# Exploring a minibinder against a Thermobacillus glyoxalase-family protein

The binder covers a patch of beta strands and adjoining loops on the target, a glyoxalase/fosfomycin resistance/dioxygenase domain-containing protein from Thermobacillus. Every structure and every verdict on binding here comes from computation, not measurement.

Target sequence: MPKASPFVAVDDCKEALERYRAAFGGEVRVLMEQAGRVMQAELHLGDTMIHLADAVMAKPAVRGDQVKVMVEFDSEEALRRAYESLSADGQVLVPAHDTNFGAVLASVTDWSGTGWILKYVRT

Starting binder, a 70-residue minibinder: GKGERLAFLKELRKTLRQLSEQQIYIAYIPVAQAIIAFMRENKGPEDQEEARRLLQGVQDVVKEVFEERQ

Structure prediction before any mutation:
């Protein structure tokens, strides 16, 4: 069975790790450093993870919204905390809202240009 | 208008009945995003009211489909 994981390239990987850990929690594992700069790392969210890498080329990330990372949360509080963190300096596409069919949902593009879908399904 | 909204919701209901719960959660997001984008582009009070009714209608349809499966 193939497996897939997001790979997020950002201009300042150390800053992105700090912001994403504040948004989602999890455990950071630095894979490569050079001259005090984090070049590659993993953010582990339980048994899943997000790869992060410093955008070593001078080109900025191309803006696109056809690919988004979906994150499923264990609570509404965790979702709303992430939503507030990711939407700071970002763009809200769908505000975090409690639906009448048992889910809290949001869609945002964060400061790095990365798109996120945030989902919590009530039990 | 109202007629267009009801026709859309009727077709949505037929489509959602063919999907799993997980697929329905995923399908809802782009529909909600499109309605919200319309609200951002159309600030008149009538357009705002119609968009709000459409979003509520979409949620009602999802709820109906989930309840049919209980």
């Amino acid at each position: 069975m193939p497996k897939a994981s997001p790979f997020v390239a950002v201009d300042d990987c150390k800053e992105a790790l700090e912001r994403y850990r504040a948004a989602f929690g999890g455990e950071v594992r630095v894979l490569m450093e050079q001259a005090g700069r984090v070049m590659q790392a993993e953010l582990h969210l339980g048994d899943t993870m997000i790869h992060l890498a410093d955008a070593v080329m001078a080109k900025p990330a191309v803006r696109g919204d056809q690919v988004k990372v979906m994150v499923e949360f264990d609570s509404e509080e965790a979702l709303r905390r992430a939503y507030e963190s990711l939407s700071a300096d970002g763009q809200v596409l769908v505000p975090a809202h409690d639906t009448n069919f048992g889910a809290v949902l949001a869609s945002v593009t964060d400061w790095s240009g990365t798109g996120w879908i945030l989902k919590y399904v009530r039990t | 208008g109202k007629g267009e909204r009801l026709a859309f919701l009727k077709e949505l209901r037929k489509t959602l009945r063919q999907l799993s719960e997980q697929q329905i959660y995923i399908a809802y997001i782009p529909v909600a995003q499109a309605i919200i984008a319309f609200m951002r582009e159309n600030k008149g009070p009538e357009d705002q009211e119609e968009a709000r009714r459409l979003l509520q209608g979409v949620q009602d349809v999802v709820k109906e489909v989930f309840e049919e499966r209980q």

The binder's second helix lies across the strands, meeting target residues that include Leu93, Val94, His97, Leu105, Ile117 and Lys119. Its third helix meets Thr99 and the loop residues Asn100 and Phe101. Each mutant alters the binder and is compared with the working design, the best one so far.

## Mutant 1

Problem: What does Tyr28Val, in the second helix, do to predicted affinity?

Solution: Predicted affinity falls sharply. The binder's Tyr28 hydrogen-bonds to the target's His97 and packs against His97, Thr99, Phe101 and Leu105. With valine, no reliable binding arrangement emerges. A short, nonpolar side chain probably cannot span this site, and it has no group to make the hydrogen bond.

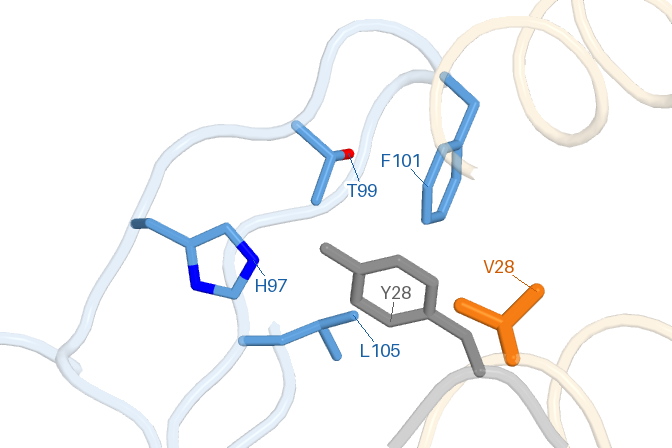
Tyr28Val overlaid on the earlier pose near target His97, Thr99, Phe101 and Leu105, with the old side chain gray, the new one orange and target residues blue. Throughout, dashed lines are the polar contacts of just the one model drawn; a bond that most other predictions lack is treated as absent in the text.

## Mutant 2

Problem: How does Lys63Leu, in the third helix, compare with the working design?

Solution: Predicted affinity is about the same. Lysine rests against the target's Asn100, while leucine keeps that contact and also reaches Phe101. The added hydrophobic contact brings no evident benefit, and the positive charge appears dispensable. Lys63 stays.

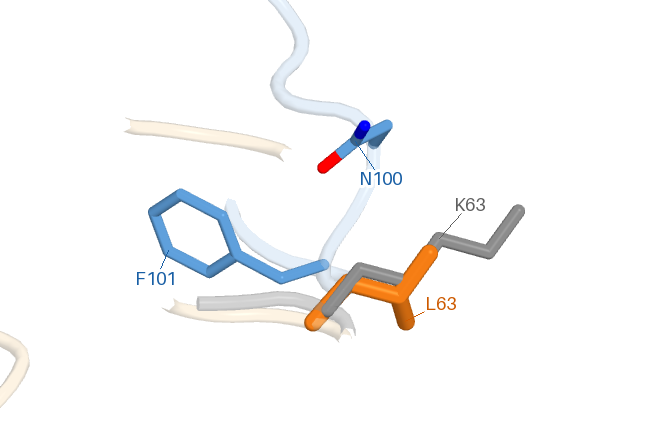
Lys63Leu beside target Asn100 and Phe101.

## Mutant 3

Problem: What follows from Tyr28Leu+Gln33Glu, both in the second helix?

Solution: This is a much poorer predicted binder, and its placement on the target is uncertain. Leucine gives up the ring and hydroxyl of Tyr28, while glutamate adds a charge where Gln33 lay against the target's Leu93 and Val94. Mutant 1 makes the loss of tyrosine a plausible cause, but this pair cannot separate the two effects.

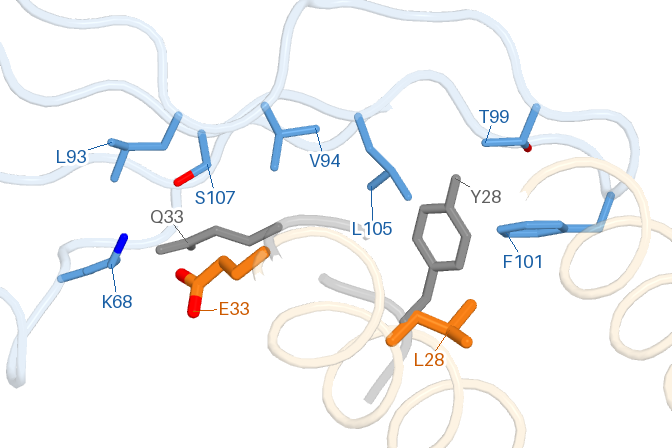
Tyr28Leu+Gln33Glu overlaid on the earlier pose, with target Lys68, Leu93, Val94, Thr99, Phe101, Leu105 and Ser107.

## Mutant 4

Problem: How does the second helix respond to Ile29Thr+Gln33Met?

Solution: Predicted affinity is far lower, and the complex cannot be modelled with confidence. Ile29 normally sits on the target's hydrophobic Leu105 and Ile117, which the smaller, more polar threonine may cover poorly. Methionine, meanwhile, removes the polar amide near the target's Leu93 and Val94. Either mutation, or both, could be responsible.

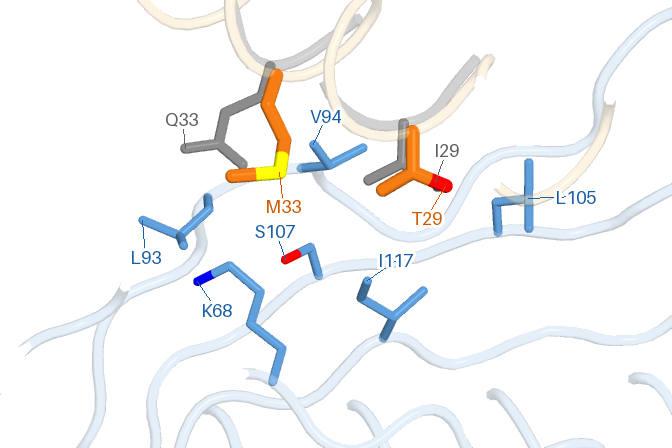
Ile29Thr+Gln33Met with target Lys68, Leu93, Val94, Leu105, Ser107 and Ile117.

## Mutant 5

Problem: What is the effect of Ile36Phe, farther along the second helix?

Solution: Predicted affinity rises. Isoleucine touches only the target's Val94, whereas phenylalanine covers both Val94 and Pro95. Aromatic rings pack well against proline, so the gain probably comes from burying more nonpolar surface. This mutant becomes the working design.

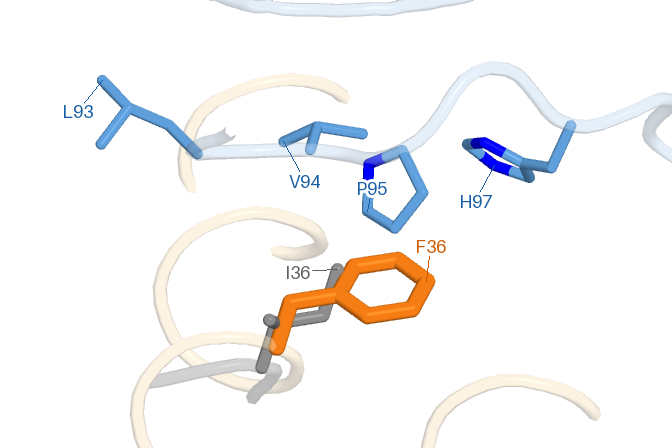
Ile36Phe near target Leu93, Val94, Pro95 and His97.

## Mutant 6

Problem: Where does Tyr28Lys leave predicted affinity?

Solution: It is much lower, with no dependable position for the binder. Lysine is long and can donate hydrogen bonds, but it lacks the flat ring that tyrosine sets against the target's His97, Phe101 and Leu105. A flexible, charged side chain seems a poor match for this partly hydrophobic site.

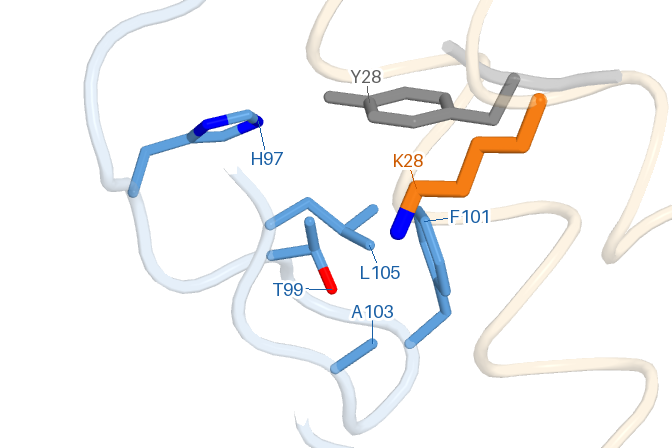
Tyr28Lys overlaid on the earlier pose, with target His97, Thr99, Phe101, Ala103 and Leu105.

## Mutant 7

Problem: What happens with Val62Ser+Phe66Ala, in the third helix?

Solution: Predicted affinity falls steeply, and the model settles on no trustworthy complex. Val62 and Phe66, a helical turn apart, both press on the target's Phe101. Shrinking them together probably strips away much of that ring's hydrophobic cover, though their separate shares cannot be read from this mutant.

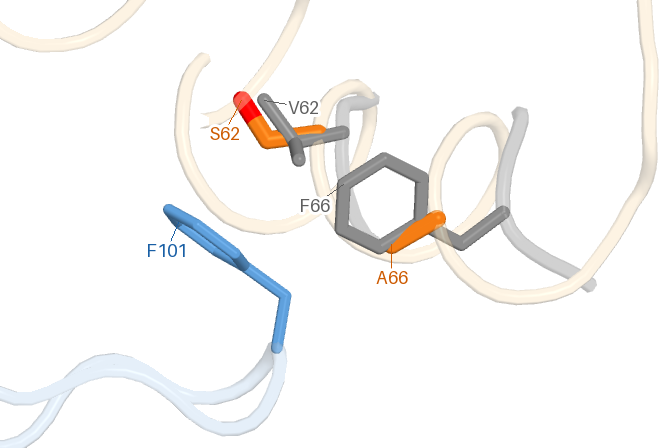
Val62Ser+Phe66Ala around target Phe101.

## Mutant 8

Problem: How does Val62Lys fare?

Solution: It is a far poorer predicted binder, with no convincing fit to the target. Valine offers a compact, nonpolar surface to the target's Phe101. Lysine brings extra length and a charge that is costly to bury, suggesting that this position needs snug hydrophobic packing.

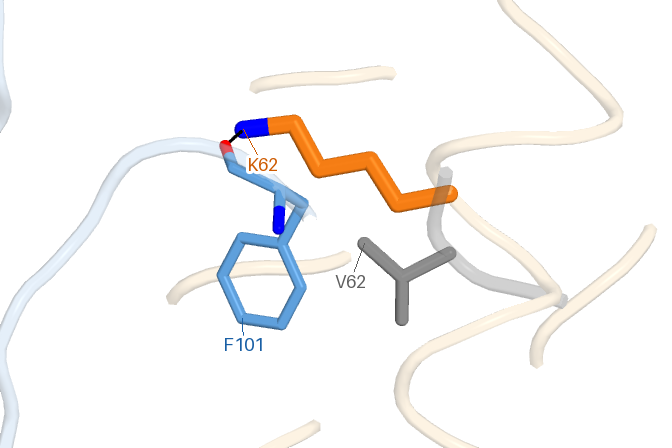
Val62Lys next to target Phe101.

## Mutant 9

Problem: What does Phe66Pro do near the end of the third helix?

Solution: Predicted affinity drops a long way, and the binding arrangement becomes uncertain. The mutation removes the aromatic ring that meets the target's Phe101. Proline also lacks the backbone hydrogen-bond donor used in a helix, so local distortion may add to the lost packing.

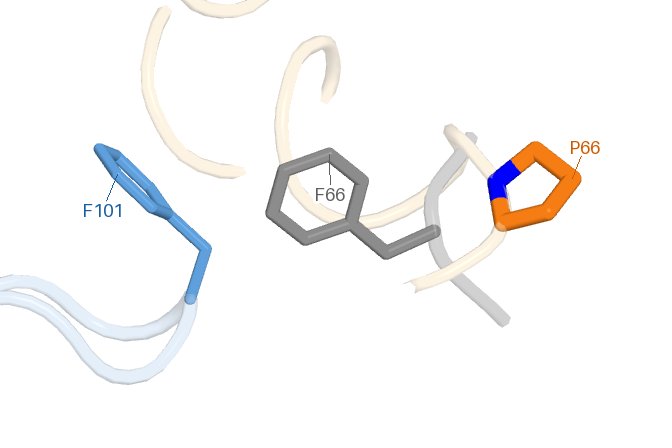
Phe66Pro next to target Phe101.

## Mutant 10

Problem: How does Ala27Glu+Gln33Glu, in the second helix, change the prediction?

Solution: Predicted affinity is higher. In the working design, which carries Phe36, Gln33 hydrogen-bonds to the target's Lys68 and lies against Leu93 and Val94. Glutamate keeps that packing, forms a salt bridge with Lys68, and both touches and hydrogen-bonds to Ser107. Position 27 has no lasting target contact as either alanine or glutamate.

The charge pairing is the likeliest explanation, although neither mutation is tested alone. The result also strengthens the suspicion that Tyr28Leu drove the loss in mutant 3. Both glutamates join Phe36 in the working design.

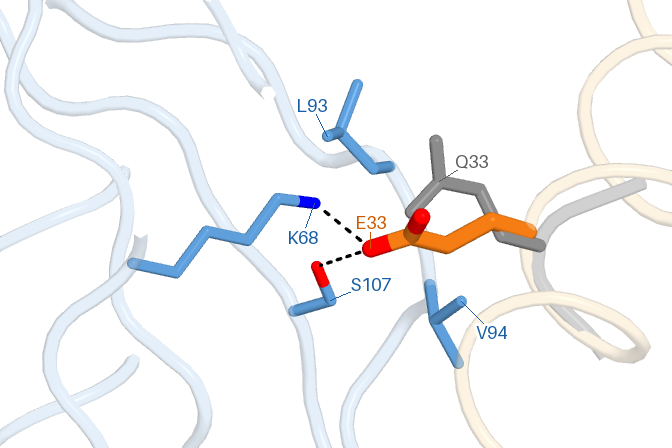
Gln33Glu with target Lys68, Leu93, Val94 and Ser107.

## Mutant 11

Problem: What comes of Tyr28Trp?

Solution: Predicted affinity is much lower. Tryptophan still packs against the target's His97, Phe101 and Leu105, but the hydrogen bond to His97 and the contact with Thr99 disappear. The binder's Gln59 also loses touch with Thr99. An aromatic ring alone appears insufficient, and the site probably depends on tyrosine's particular shape and hydroxyl.

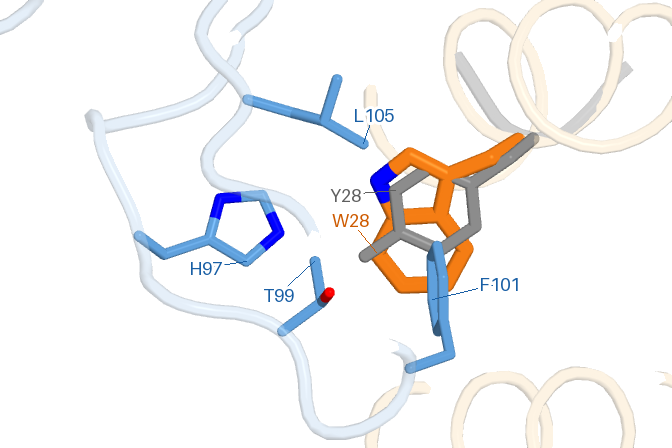
Tyr28Trp among target His97, Thr99, Phe101 and Leu105.

## Mutant 12

Problem: How does Lys63Arg compare with the working design?

Solution: Predicted affinity is essentially unchanged. Arginine lies against the target's Asn100 just as lysine does. Together with the leucine of mutant 2, this suggests a tolerant position where charge matters little. The working design keeps lysine.

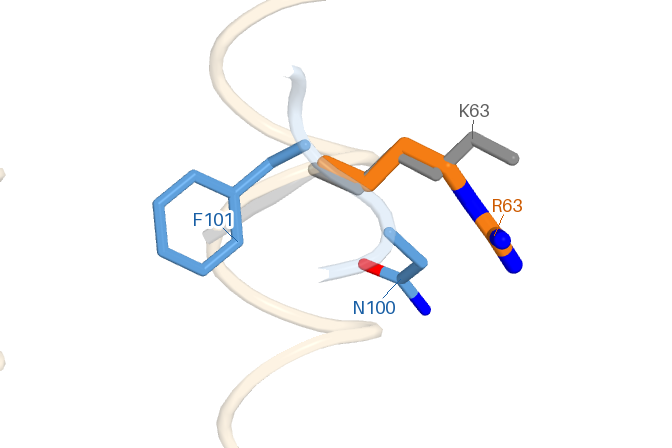
Lys63Arg beside target Asn100 and Phe101.

## Mutant 13

Problem: What results from Tyr28Ser+Phe66Val, one mutation in each contacting helix?

Solution: The mutant is a much poorer predicted binder and cannot be placed reliably. Both original rings touch the target's Phe101. Serine retains a hydroxyl but is probably too short to reach the target's His97 as tyrosine does, and valine offers less surface than phenylalanine. The loss cannot be assigned to just one of them.

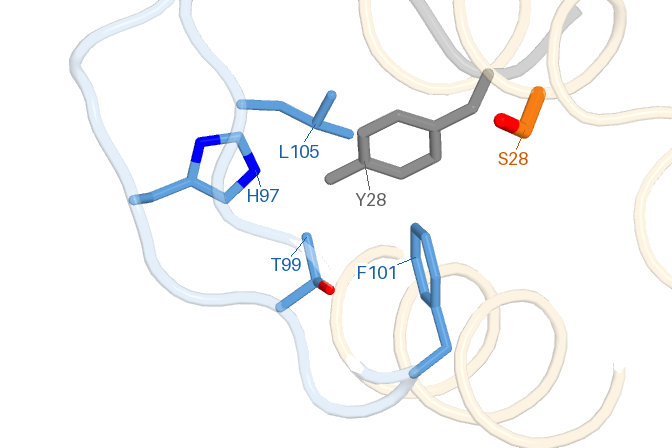
Tyr28Ser overlaid on the earlier pose, with target His97, Thr99, Phe101 and Leu105.

## Mutant 14

Problem: What does Phe66Ala do on its own?

Solution: Predicted affinity falls heavily. Alanine makes no persistent contact with the target, so the packing on Phe101 from this position is gone. In the second helix, the binder's Tyr25 also loses its contacts with the target's Ala103, Lys119 and Val121. Phe66 therefore seems to steady the neighboring interface too. Since alanine suits helices, losing the ring could explain mutant 9 even without any distortion from proline.

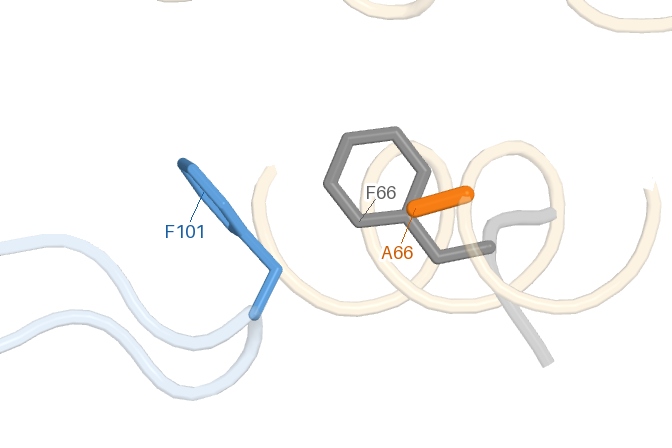
Phe66Ala next to target Phe101.

## Mutant 15

Problem: What is the effect of Gln59Phe, in the third helix?

Solution: Predicted affinity is lower. Glutamine packs against the target's Thr99 and Phe101 and hydrogen-bonds to the backbone of Asn100. Phenylalanine touches all of these and His97 as well, but cannot make the hydrogen bond, and the binder's Tyr28 loses contact with Thr99. Broader packing apparently fails to repay the lost polar interaction and the disturbance nearby.

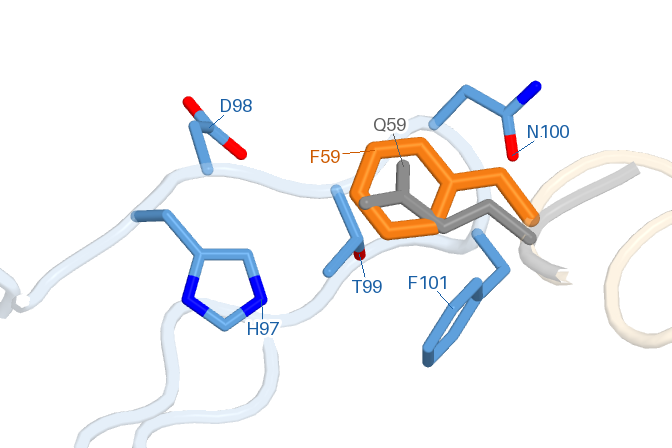
Gln59Phe along target His97, Asp98, Thr99, Asn100 and Phe101.

## Mutant 16

Problem: How does Pro30Gln, within the second helix, affect the prediction?

Solution: This is a better predicted binder. Neither residue makes sustained contact with the target, so direct interactions do not explain the gain. Next door, the binder's Ile29 leaves the target's Leu105 and picks up Val94 and Ser107. Removing a proline may let the helix adopt a more regular shape and seat itself differently. The mutation is carried forward.

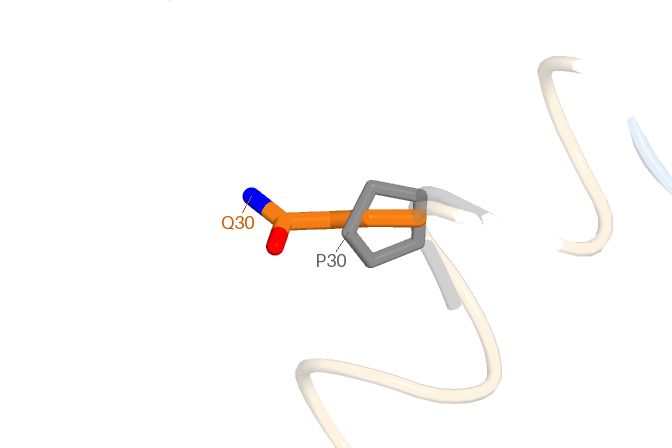
Pro30Gln, with no target residue close enough to be drawn.

## The resulting design

The best design overall is mutant 16, which carries Ala27Glu+Pro30Gln+Gln33Glu+Ile36Phe. Its predicted affinity is far higher than that of the starting binder, and its interface is modelled with confidence.

Final binder sequence: GKGERLAFLKELRKTLRQLSEQQIYIEYIQVAEAIFAFMRENKGPEDQEEARRLLQGVQDVVKEVFEERQ

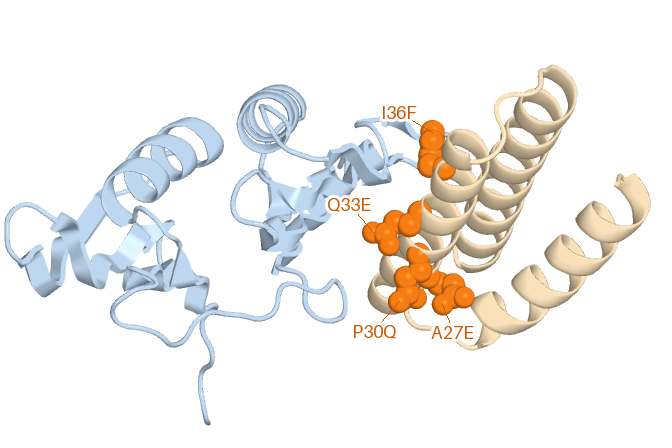
The whole final complex, with the target pale blue, the binder pale orange and side chains that differ from the start as orange spheres.

## What this target wants from a binder

The predictions favor enclosing the target's Phe101 with hydrophobic side chains from both helices. Binder position 28 calls for tyrosine, which combines ring packing with a hydrogen bond to the target's His97. Position 62 suits a compact nonpolar residue such as valine, and position 66 suits phenylalanine. The binder's Tyr25 completes this cluster, though it is never mutated.

Along the strands, the predictions favor phenylalanine at binder position 36, over the target's Val94 and Pro95. They probably also favor glutamate at 33, facing the target's Lys68 and Ser107, and a hydrophobic residue at 29, although both are changed only in pairs. Glutamine is preferred to phenylalanine at 59, where it can hydrogen-bond to the target's backbone, while 63 accepts lysine, arginine or leucine. The binder's Gln22, Arg40 and Asp60 supply further hydrogen bonds whose value is untested.

The predictions argue against replacing Tyr28, even with another aromatic residue, putting lysine at 62, shrinking Phe66, or leaving proline at 30 within the main contacting helix.